User: The target is the copper chaperone PCu(A)C from Alphaproteobacteria.

Target sequence: MMRWMMTLLAGLLTAVAADAHEAAGQHGGRTTDVGAYHVELVAKGETVDLFVTNAKQEPVSAGGFKGAAILVLGGKATRIPLAPAEGNRLSGTAPMALGERPKGAVQLTGPDGATANGKLH

Starting antibody Fv, numbered sequentially along each chain: VH: QVQLVQSGAEVKKPGASVKVSCKGSGYTFTDYYIHWVRQAPGQRLEWIGEINPETGEAKYNQKFKGRVTLTVDISASTAYMELSSLRSEDTAVYYCARESNDPFLPHVLYIWGQGTLVTVSS VL: DVVMTQSPLSLPVTPGEPASISCRSSQSLLEDLGTNELNWYLQKPGQSPQLLIYGASKRFSGVPDRFSGSGSGTDFTLKISRVEAEDVGVYYCMQVFQQPHTFGQGTKVEIK

This is the structural model for those sequences.
């Protein structure tokens, strides 16, 4: 029992430390935590989509949210407003075509008015 | 360590041109915009323009339109500012500065060159 | 161009006492998502400008907590709660809301 419990604790700590910022999302984008929410950013062409799930990874209606992606485009931090779209998606348009993984962050304001940020890895 | 090191002081006659260099070190040169700012003696700071070192695209304060050219040499990690048709009013210290590319520090200049004094006198 | 107006232009201060510097813009610097695009710099004698405050109110890394920024829209304030000898120099506000970026006239803080 003691050896098994210590192996579990070491495994859990190692797993959390190693992979917290590289999880692939359901839509092929980058995932991160933003306050109480789990989000996935998908950047294709000039379109930026943000998919919101709760802590149990259940989709949350985008209505009542405000968001922004802050993406480093050409060496400059660029703020892209994200507005509620269908389902759990917020969407906005970048001023230029996007690469696969622009450096950046996500800002999300929930229906309760609380704002949080999350770094994209 | 991140540094911007500028070329030395220059003395010019009216009508001449000057080209000031700004060498970046300790970072990936093409990842950060370079800005140019000047300060005439006893005067406020004045923004001249910015350049994207990856593309070479520049934007200018219209006050200097037609007289200033911003360029880069990526292989030398160096930005340049050339100011032509110099007048005595162009006597100033010229600074380069690197814009942050941190999404939490938007539009922030916190790495500055040491400044280059350009004196225009007859 | 956005005109930036500072007051006072000269501010002699007794060491240990507070200082307050006003900066006013000719138009709002508040962008759509609630950020004021206003930065504060200190230029010590013979030195390049150094960043103190960004986003009107956020203290840059390594800046002492005696420095604070406040304000929104068109009216902004930089406060030094207790002026120290190393705080002498010229303070500038800078708007980064639109190009050309512009600076205030500067406020010269000196020990009297």
């Amino acid at each position: 029992m003691m050896r098994w419990m210590m192996t579990l604790l070491a495994g859990l700590l190692t797993a959390v430390a190693a992979d917290a910022h590289e999880a692939a999302g359901q839509h092929g984008g980058r995932t991160t935590d933003v306050g109480a929410y789990h989000v996935e950013l998908v950047a294709k062409g000039e379109t930026v989509d943000l998919f919101v799930t709760n802590a149990k990874q259940e989709p949350v209606s985008a209505g009542g949210f405000k968001g922004a992606a802050i993406l480093v485009l050409g060496g400059k931090a660029t703020r892209i407003p994200l507005a509620p779209a269908e389902g759990n998606r917020l969407s906005g348009t970048a001023p230029m075509a996007l690469g696969e993984r622009p450096k950046g962050a996500v800002q999300l304001t929930g229906p309760d008015g609380a704002t949080a940020n999350g770094k994209l890895h | 360590q991140v540094q911007l090191v500028q070329s030395g002081a220059e003395v010019k006659k009216p009508g001449a041109s000057v080209k000031v260099s700004c060498k970046g070190s300790g970072y990936t040169f093409t990842d950060y915009y370079i800005h140019w700012v000047r300060q005439a003696p006893g005067q406020r700071l004045e923004w001249i323009g910015e350049i994207n070192p990856e593309t070479g695209e520049a934007k200018y304060n219209q006050k200097f339109k037609g007289r200033v050219t911003l360029t880069v040499d990526i292989s030398a990690s160096t930005a340049y500012m050339e100011l032509s048709s110099l007048r005595s009013e162009d006597t100033a210290v010229y600074y380069c500065a690197r814009e942050s590319n941190d999404p939490f520090l938007p539009h922030v200049l916190y790495i500055w060159g040491q400044g280059t004094l350009v004196t225009v006198s007859s | 161009d956005v005109v930036m107006t500072q007051s006072p232009l000269s501010l002699p201060v007794t060491p240990g006492e507070p200082a307050s510097i006003s900066c006013r813009s000719s138009q709002s610097l508040l962008e759509d998502l609630g950020t004021n695009e206003l930065n504060w710099y200190l230029q010590k004698p013979g030195q390049s400008p150094q960043l103190l405050i960004y986003g009107a109110s956020k203290r840059f890394s390594g800046v002492p907590d005696r420095f604070s920024g406040s304000g929104s829209g068109t009216d902004f304030t930089l406060k030094i709660s207790r002026v120290e000898a190393e705080d002498v120099g010229v303070y500038y506000c800078m708007q980064v809301f639109q190009q050309p970026h512009t600076f205030g006239q500067g406020t010269k803080v000196e020990i009297k």

Reply: All structures and binding effects described here come from computational prediction, not from experiments.

User: What does tyrosine in place of H:Asn101, in heavy-chain CDR-H3, do?

Reply: Computed binding goes down sharply. The asparagine rests against target Val72 and Gly75 and hydrogen-bonds to target Lys103. With tyrosine, no reliable complex is predicted, perhaps because the ring is too bulky.

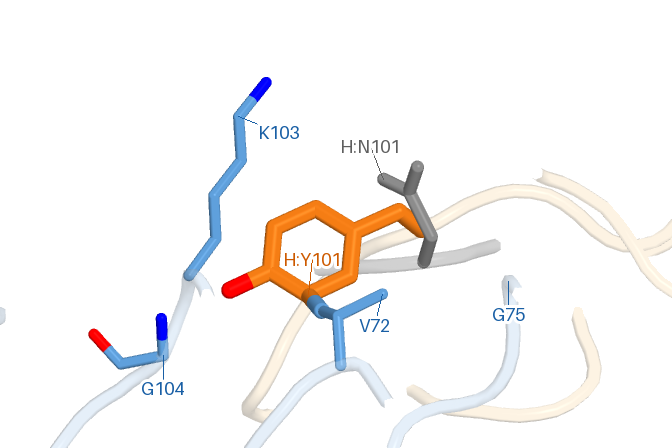
Tyrosine (orange) in place of H:Asn101 (gray), with target Val72, Gly75 and Lys103 in blue. Each close-up shows one of several predicted models, with close polar atoms joined by dashes; some don't hold up in repeat predictions, and the text doesn't count them.

User: And histidine in place of H:Tyr33, in CDR-H1?

Reply: This is predicted to be harmless. Tyrosine contacts target Gly75 and Lys76; histidine keeps the lysine contact and hydrogen-bonds to the target's Gly74 backbone. The trade appears even, and the starting design remains the parent, the best so far.

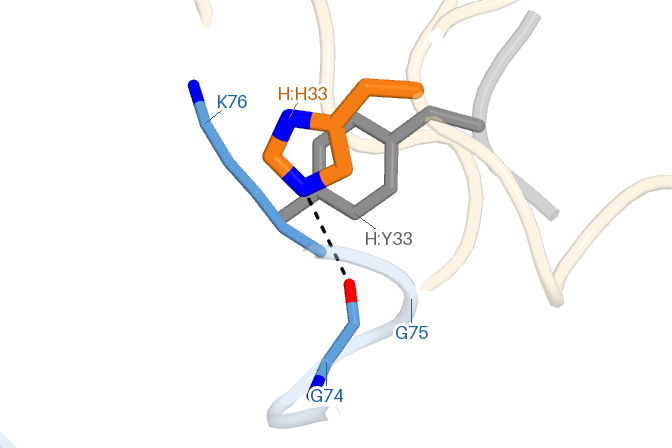
Histidine in place of H:Tyr33, with target Gly74, Gly75 and Lys76.

User: What about glutamate in place of H:Pro106, in CDR-H3?

Reply: The modelled interaction gets stronger, and this candidate becomes the parent. Proline only grazes target Ala77, whereas glutamate lies against target Ile70 and forms a salt bridge with target Arg79. That charge pairing probably helps. In the light chain, L:Leu33 also gains contact with target Gly67.

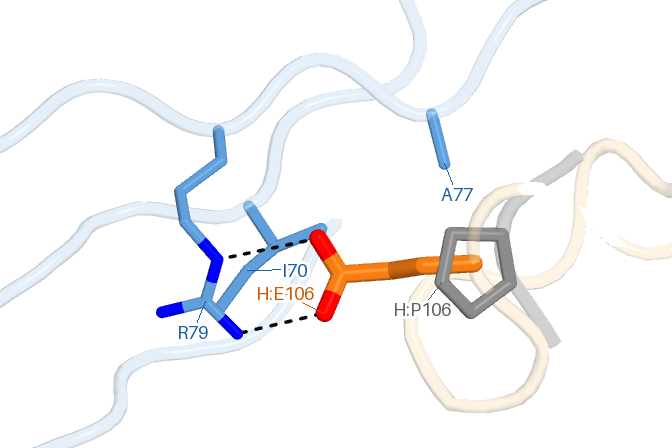
Glutamate in place of H:Pro106, with target Ile70, Ala77 and Arg79.

User: How does phenylalanine in place of H:Asp102, in the same loop, fare?

Reply: It is predicted to be very harmful, leaving no dependable binding arrangement. The aspartate merely brushes target Ala77, so its contacts don't explain the loss.

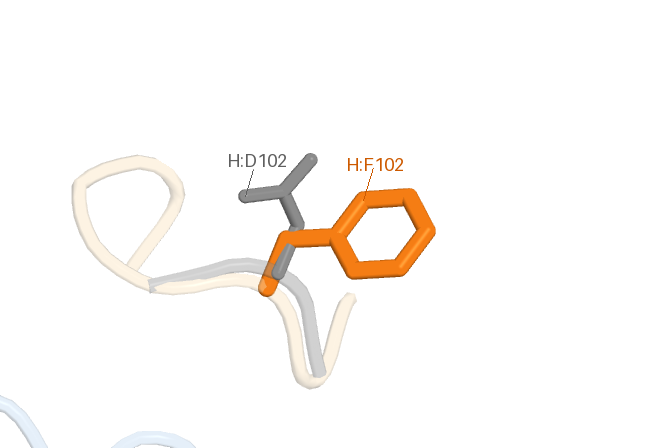
Phenylalanine in place of H:Asp102, with no target residue near enough to show.

User: What happens with histidine in place of H:Asn101?

Reply: The modelled interaction gets much weaker. In this parent, asparagine only skims target Val72, Gly75, Lys76, Ala77 and Lys103, yet the histidine candidate cannot be placed with confidence. Together with the tyrosine result, this suggests little room for a ring.

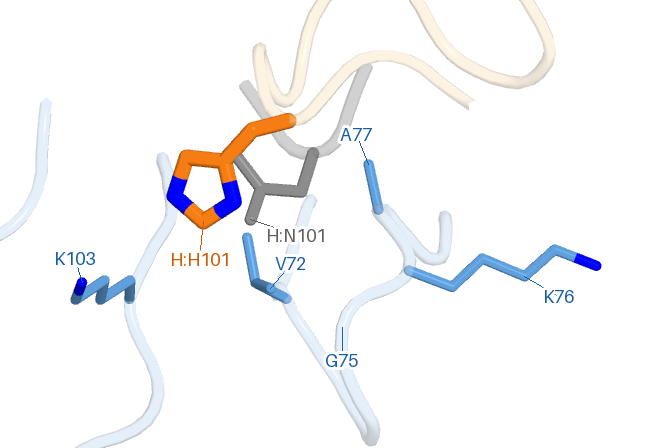
Histidine in place of H:Asn101, with target Val72, Gly75, Lys76, Ala77 and Lys103.

User: And isoleucine in place of H:Pro103, also in CDR-H3?

Reply: This replacement is predicted to diminish binding greatly. Proline nestles against target Ile70, Gly104 and Ala105, while isoleucine gives no convincing complex. Proline's compact shape or its restraint on the loop may matter more than hydrophobicity.

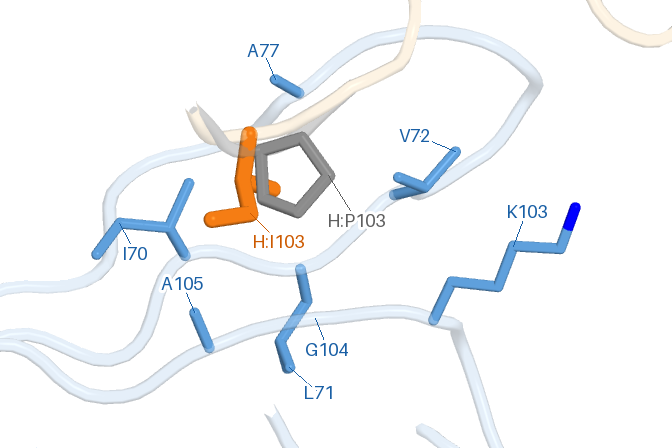
Isoleucine in place of H:Pro103, with target Ile70, Gly104 and Ala105.

User: What does asparagine in place of H:Glu106 do?

Reply: Computed binding goes down steeply, and the antibody's placement becomes uncertain. Shorter and neutral, asparagine cannot reproduce the salt bridge to target Arg79. That is probably only part of the reason, since the starting design has a defined interface with uncharged proline here.

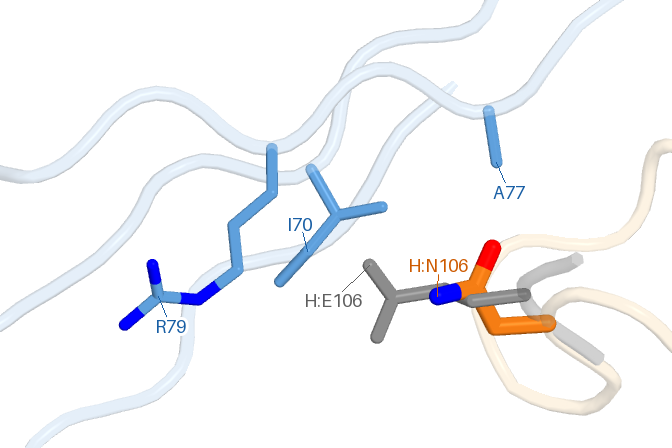
Asparagine in place of H:Glu106, with target Ile70, Ala77 and Arg79.

User: How about glycine in place of H:Glu50, in CDR-H2?

Reply: It is predicted to be severely harmful. The glutamate forms a salt bridge with target Lys76, and glycine has no side chain to offer. Losing that pairing plausibly explains why no trustworthy complex emerges.

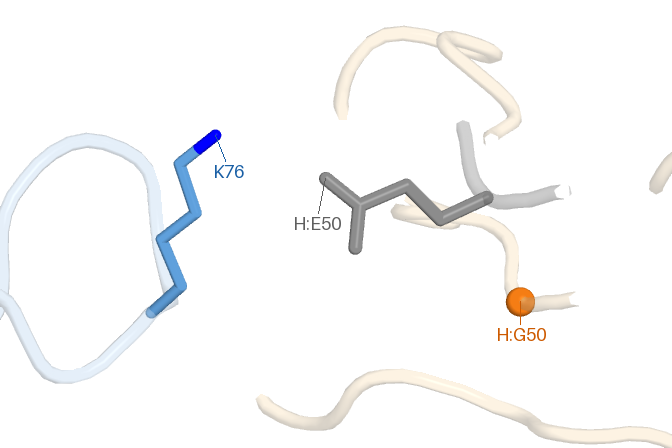
Glycine in place of H:Glu50, with target Lys76.

User: And leucine in place of H:Pro103?

Reply: The modelled interaction gets far weaker. Proline's fit against target Ile70, Gly104 and Ala105 gives way to an uncertain arrangement. As with isoleucine, a larger hydrophobic side chain seems a poor substitute for the ring.

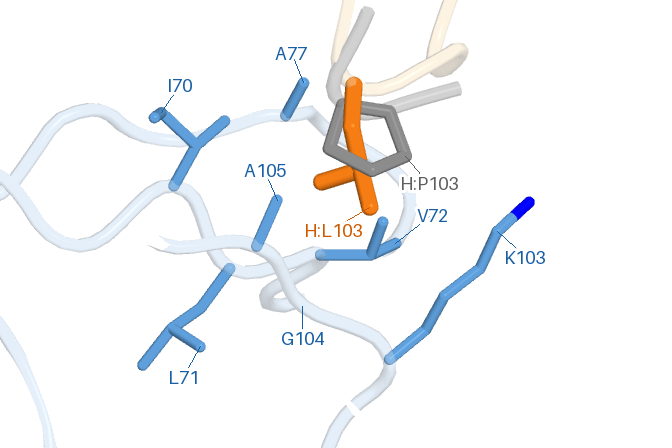
Leucine in place of H:Pro103, with target Ile70, Gly104 and Ala105.

User: What about asparagine in place of L:Thr35, in CDR-L1?

Reply: This is predicted to boost binding, and it joins H:Glu106 in the parent. Threonine has only glancing contact with target Arg79 and Gln107, while asparagine hydrogen-bonds to that glutamine. Its amide, both a donor and an acceptor, probably reaches further than threonine's hydroxyl.

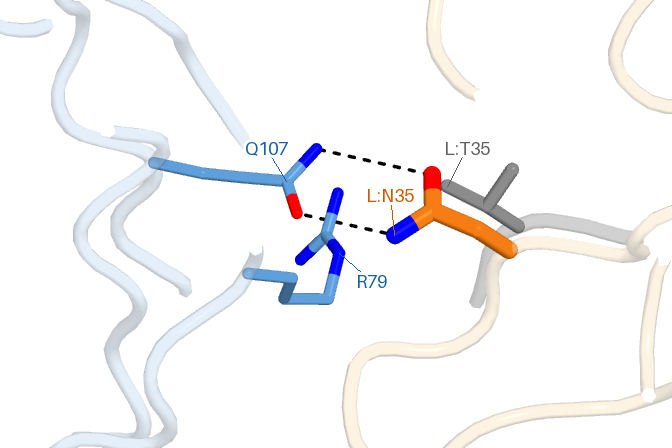
Asparagine in place of L:Thr35, with target Arg79 and Gln107.

User: What happens with tyrosine in place of L:Asn35?

Reply: Computed binding goes down, so asparagine stays. Tyrosine loses the hydrogen bond to target Gln107 and hardly reaches target Arg79, suggesting that a well-placed polar group counts for more here than size.

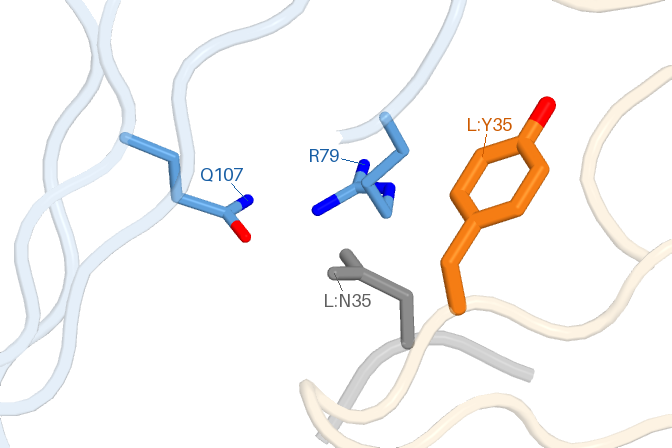
Tyrosine in place of L:Asn35, with target Arg79 and Gln107.

User: And tyrosine in place of L:Glu37, also in CDR-L1?

Reply: The replacement is predicted to be helpful and is carried into the parent. Glutamate has no consistent target contact, whereas tyrosine hydrogen-bonds to target Arg79, probably thanks to its longer reach. The gain comes even though L:Leu33 loses contact with target Ala68.

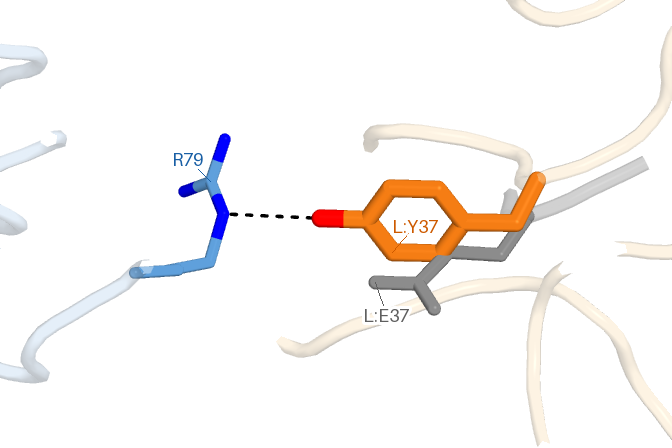
Tyrosine in place of L:Glu37, with target Arg79.

User: How does aspartate in place of L:Leu33, in that loop, fare?

Reply: It is predicted to diminish binding drastically. Leucine lies against target Lys66, Gly67 and Gln107, and aspartate yields no reliable complex. Despite the nearby lysine, this patch seems to prefer a nonpolar surface to a short, charged group.

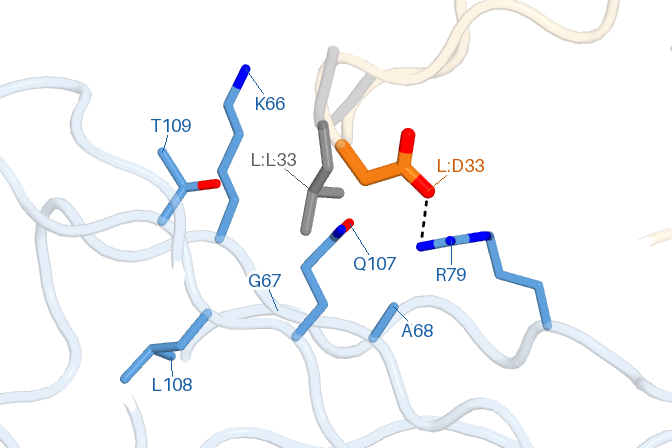
Aspartate in place of L:Leu33, with target Lys66, Gly67 and Gln107.

User: What about leucine in place of H:Glu99, in CDR-H3?

Reply: Computed binding is essentially unchanged, and the parent keeps glutamate. Leucine gives up the salt bridge to target Lys76 but still leans on that residue, while H:Tyr33 picks up contact with target Gly75. Packing may be enough at this position.

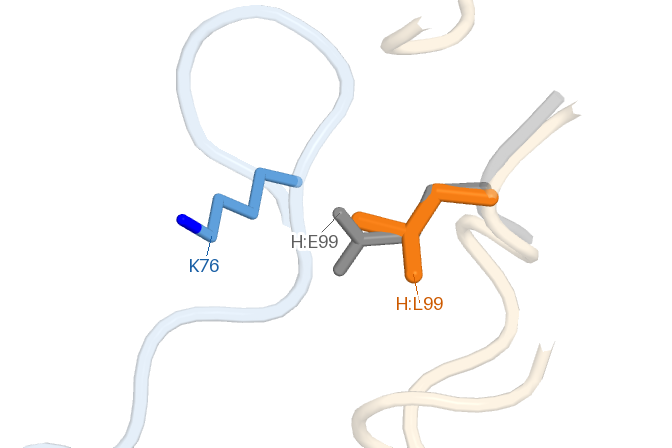
Leucine in place of H:Glu99, with target Lys76.

User: Which candidate comes out best, and what does this target want from a binder?

Reply: The best combines H:Glu106, L:Asn35 and L:Tyr37. Its modelled interaction is much stronger than the starting design's, and its interface is predicted with confidence.

Its sequence: VH: QVQLVQSGAEVKKPGASVKVSCKGSGYTFTDYYIHWVRQAPGQRLEWIGEINPETGEAKYNQKFKGRVTLTVDISASTAYMELSSLRSEDTAVYYCARESNDPFLEHVLYIWGQGTLVTVSS VL: DVVMTQSPLSLPVTPGEPASISCRSSQSLLEDLGNNYLNWYLQKPGQSPQLLIYGASKRFSGVPDRFSGSGSGTDFTLKISRVEAEDVGVYYCMQVFQQPHTFGQGTKVEIK

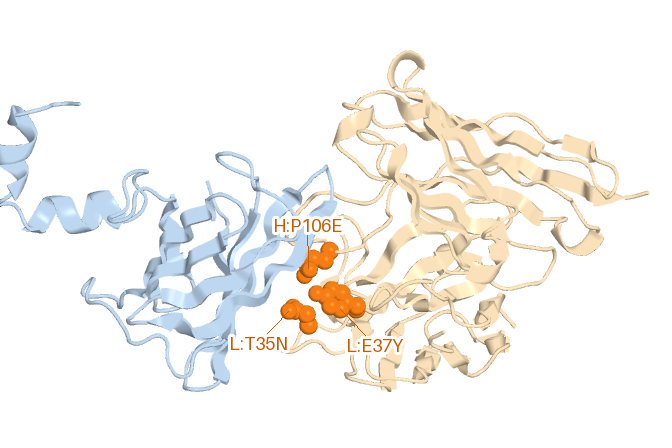
The whole final complex, with the target pale blue, the binder pale orange and the side chains that differ from the start as orange spheres.

The predictions favor acidic and hydrogen-bonding partners for the target's basic residues. Target Arg79 forms salt bridges with H:Glu106 and L:Glu31 and a hydrogen bond with L:Tyr37. Target Lys76 pairs with H:Glu50, which appears important, while its other partners are more forgiving: H:Glu99 tolerates leucine and H:Tyr33 tolerates histidine.

Along the target's strands, they favor closely fitted nonpolar side chains: H:Pro103 against target Ile70, Gly104 and Ala105, and L:Leu33 against target Lys66, Gly67 and Gln107. H:Phe104 covers target Ala105, Asn117 and Lys119, though no candidate tests it. Small amides suit the neighboring sites, with H:Asn101 hydrogen-bonding to target Lys103 and L:Asn35 to target Gln107.

The predictions argue against aromatic rings at H:Asn101, H:Asp102 or L:Asn35, branched hydrophobic residues at H:Pro103, aspartate at L:Leu33, and giving up the glutamate at H:Glu50 or H:Glu106.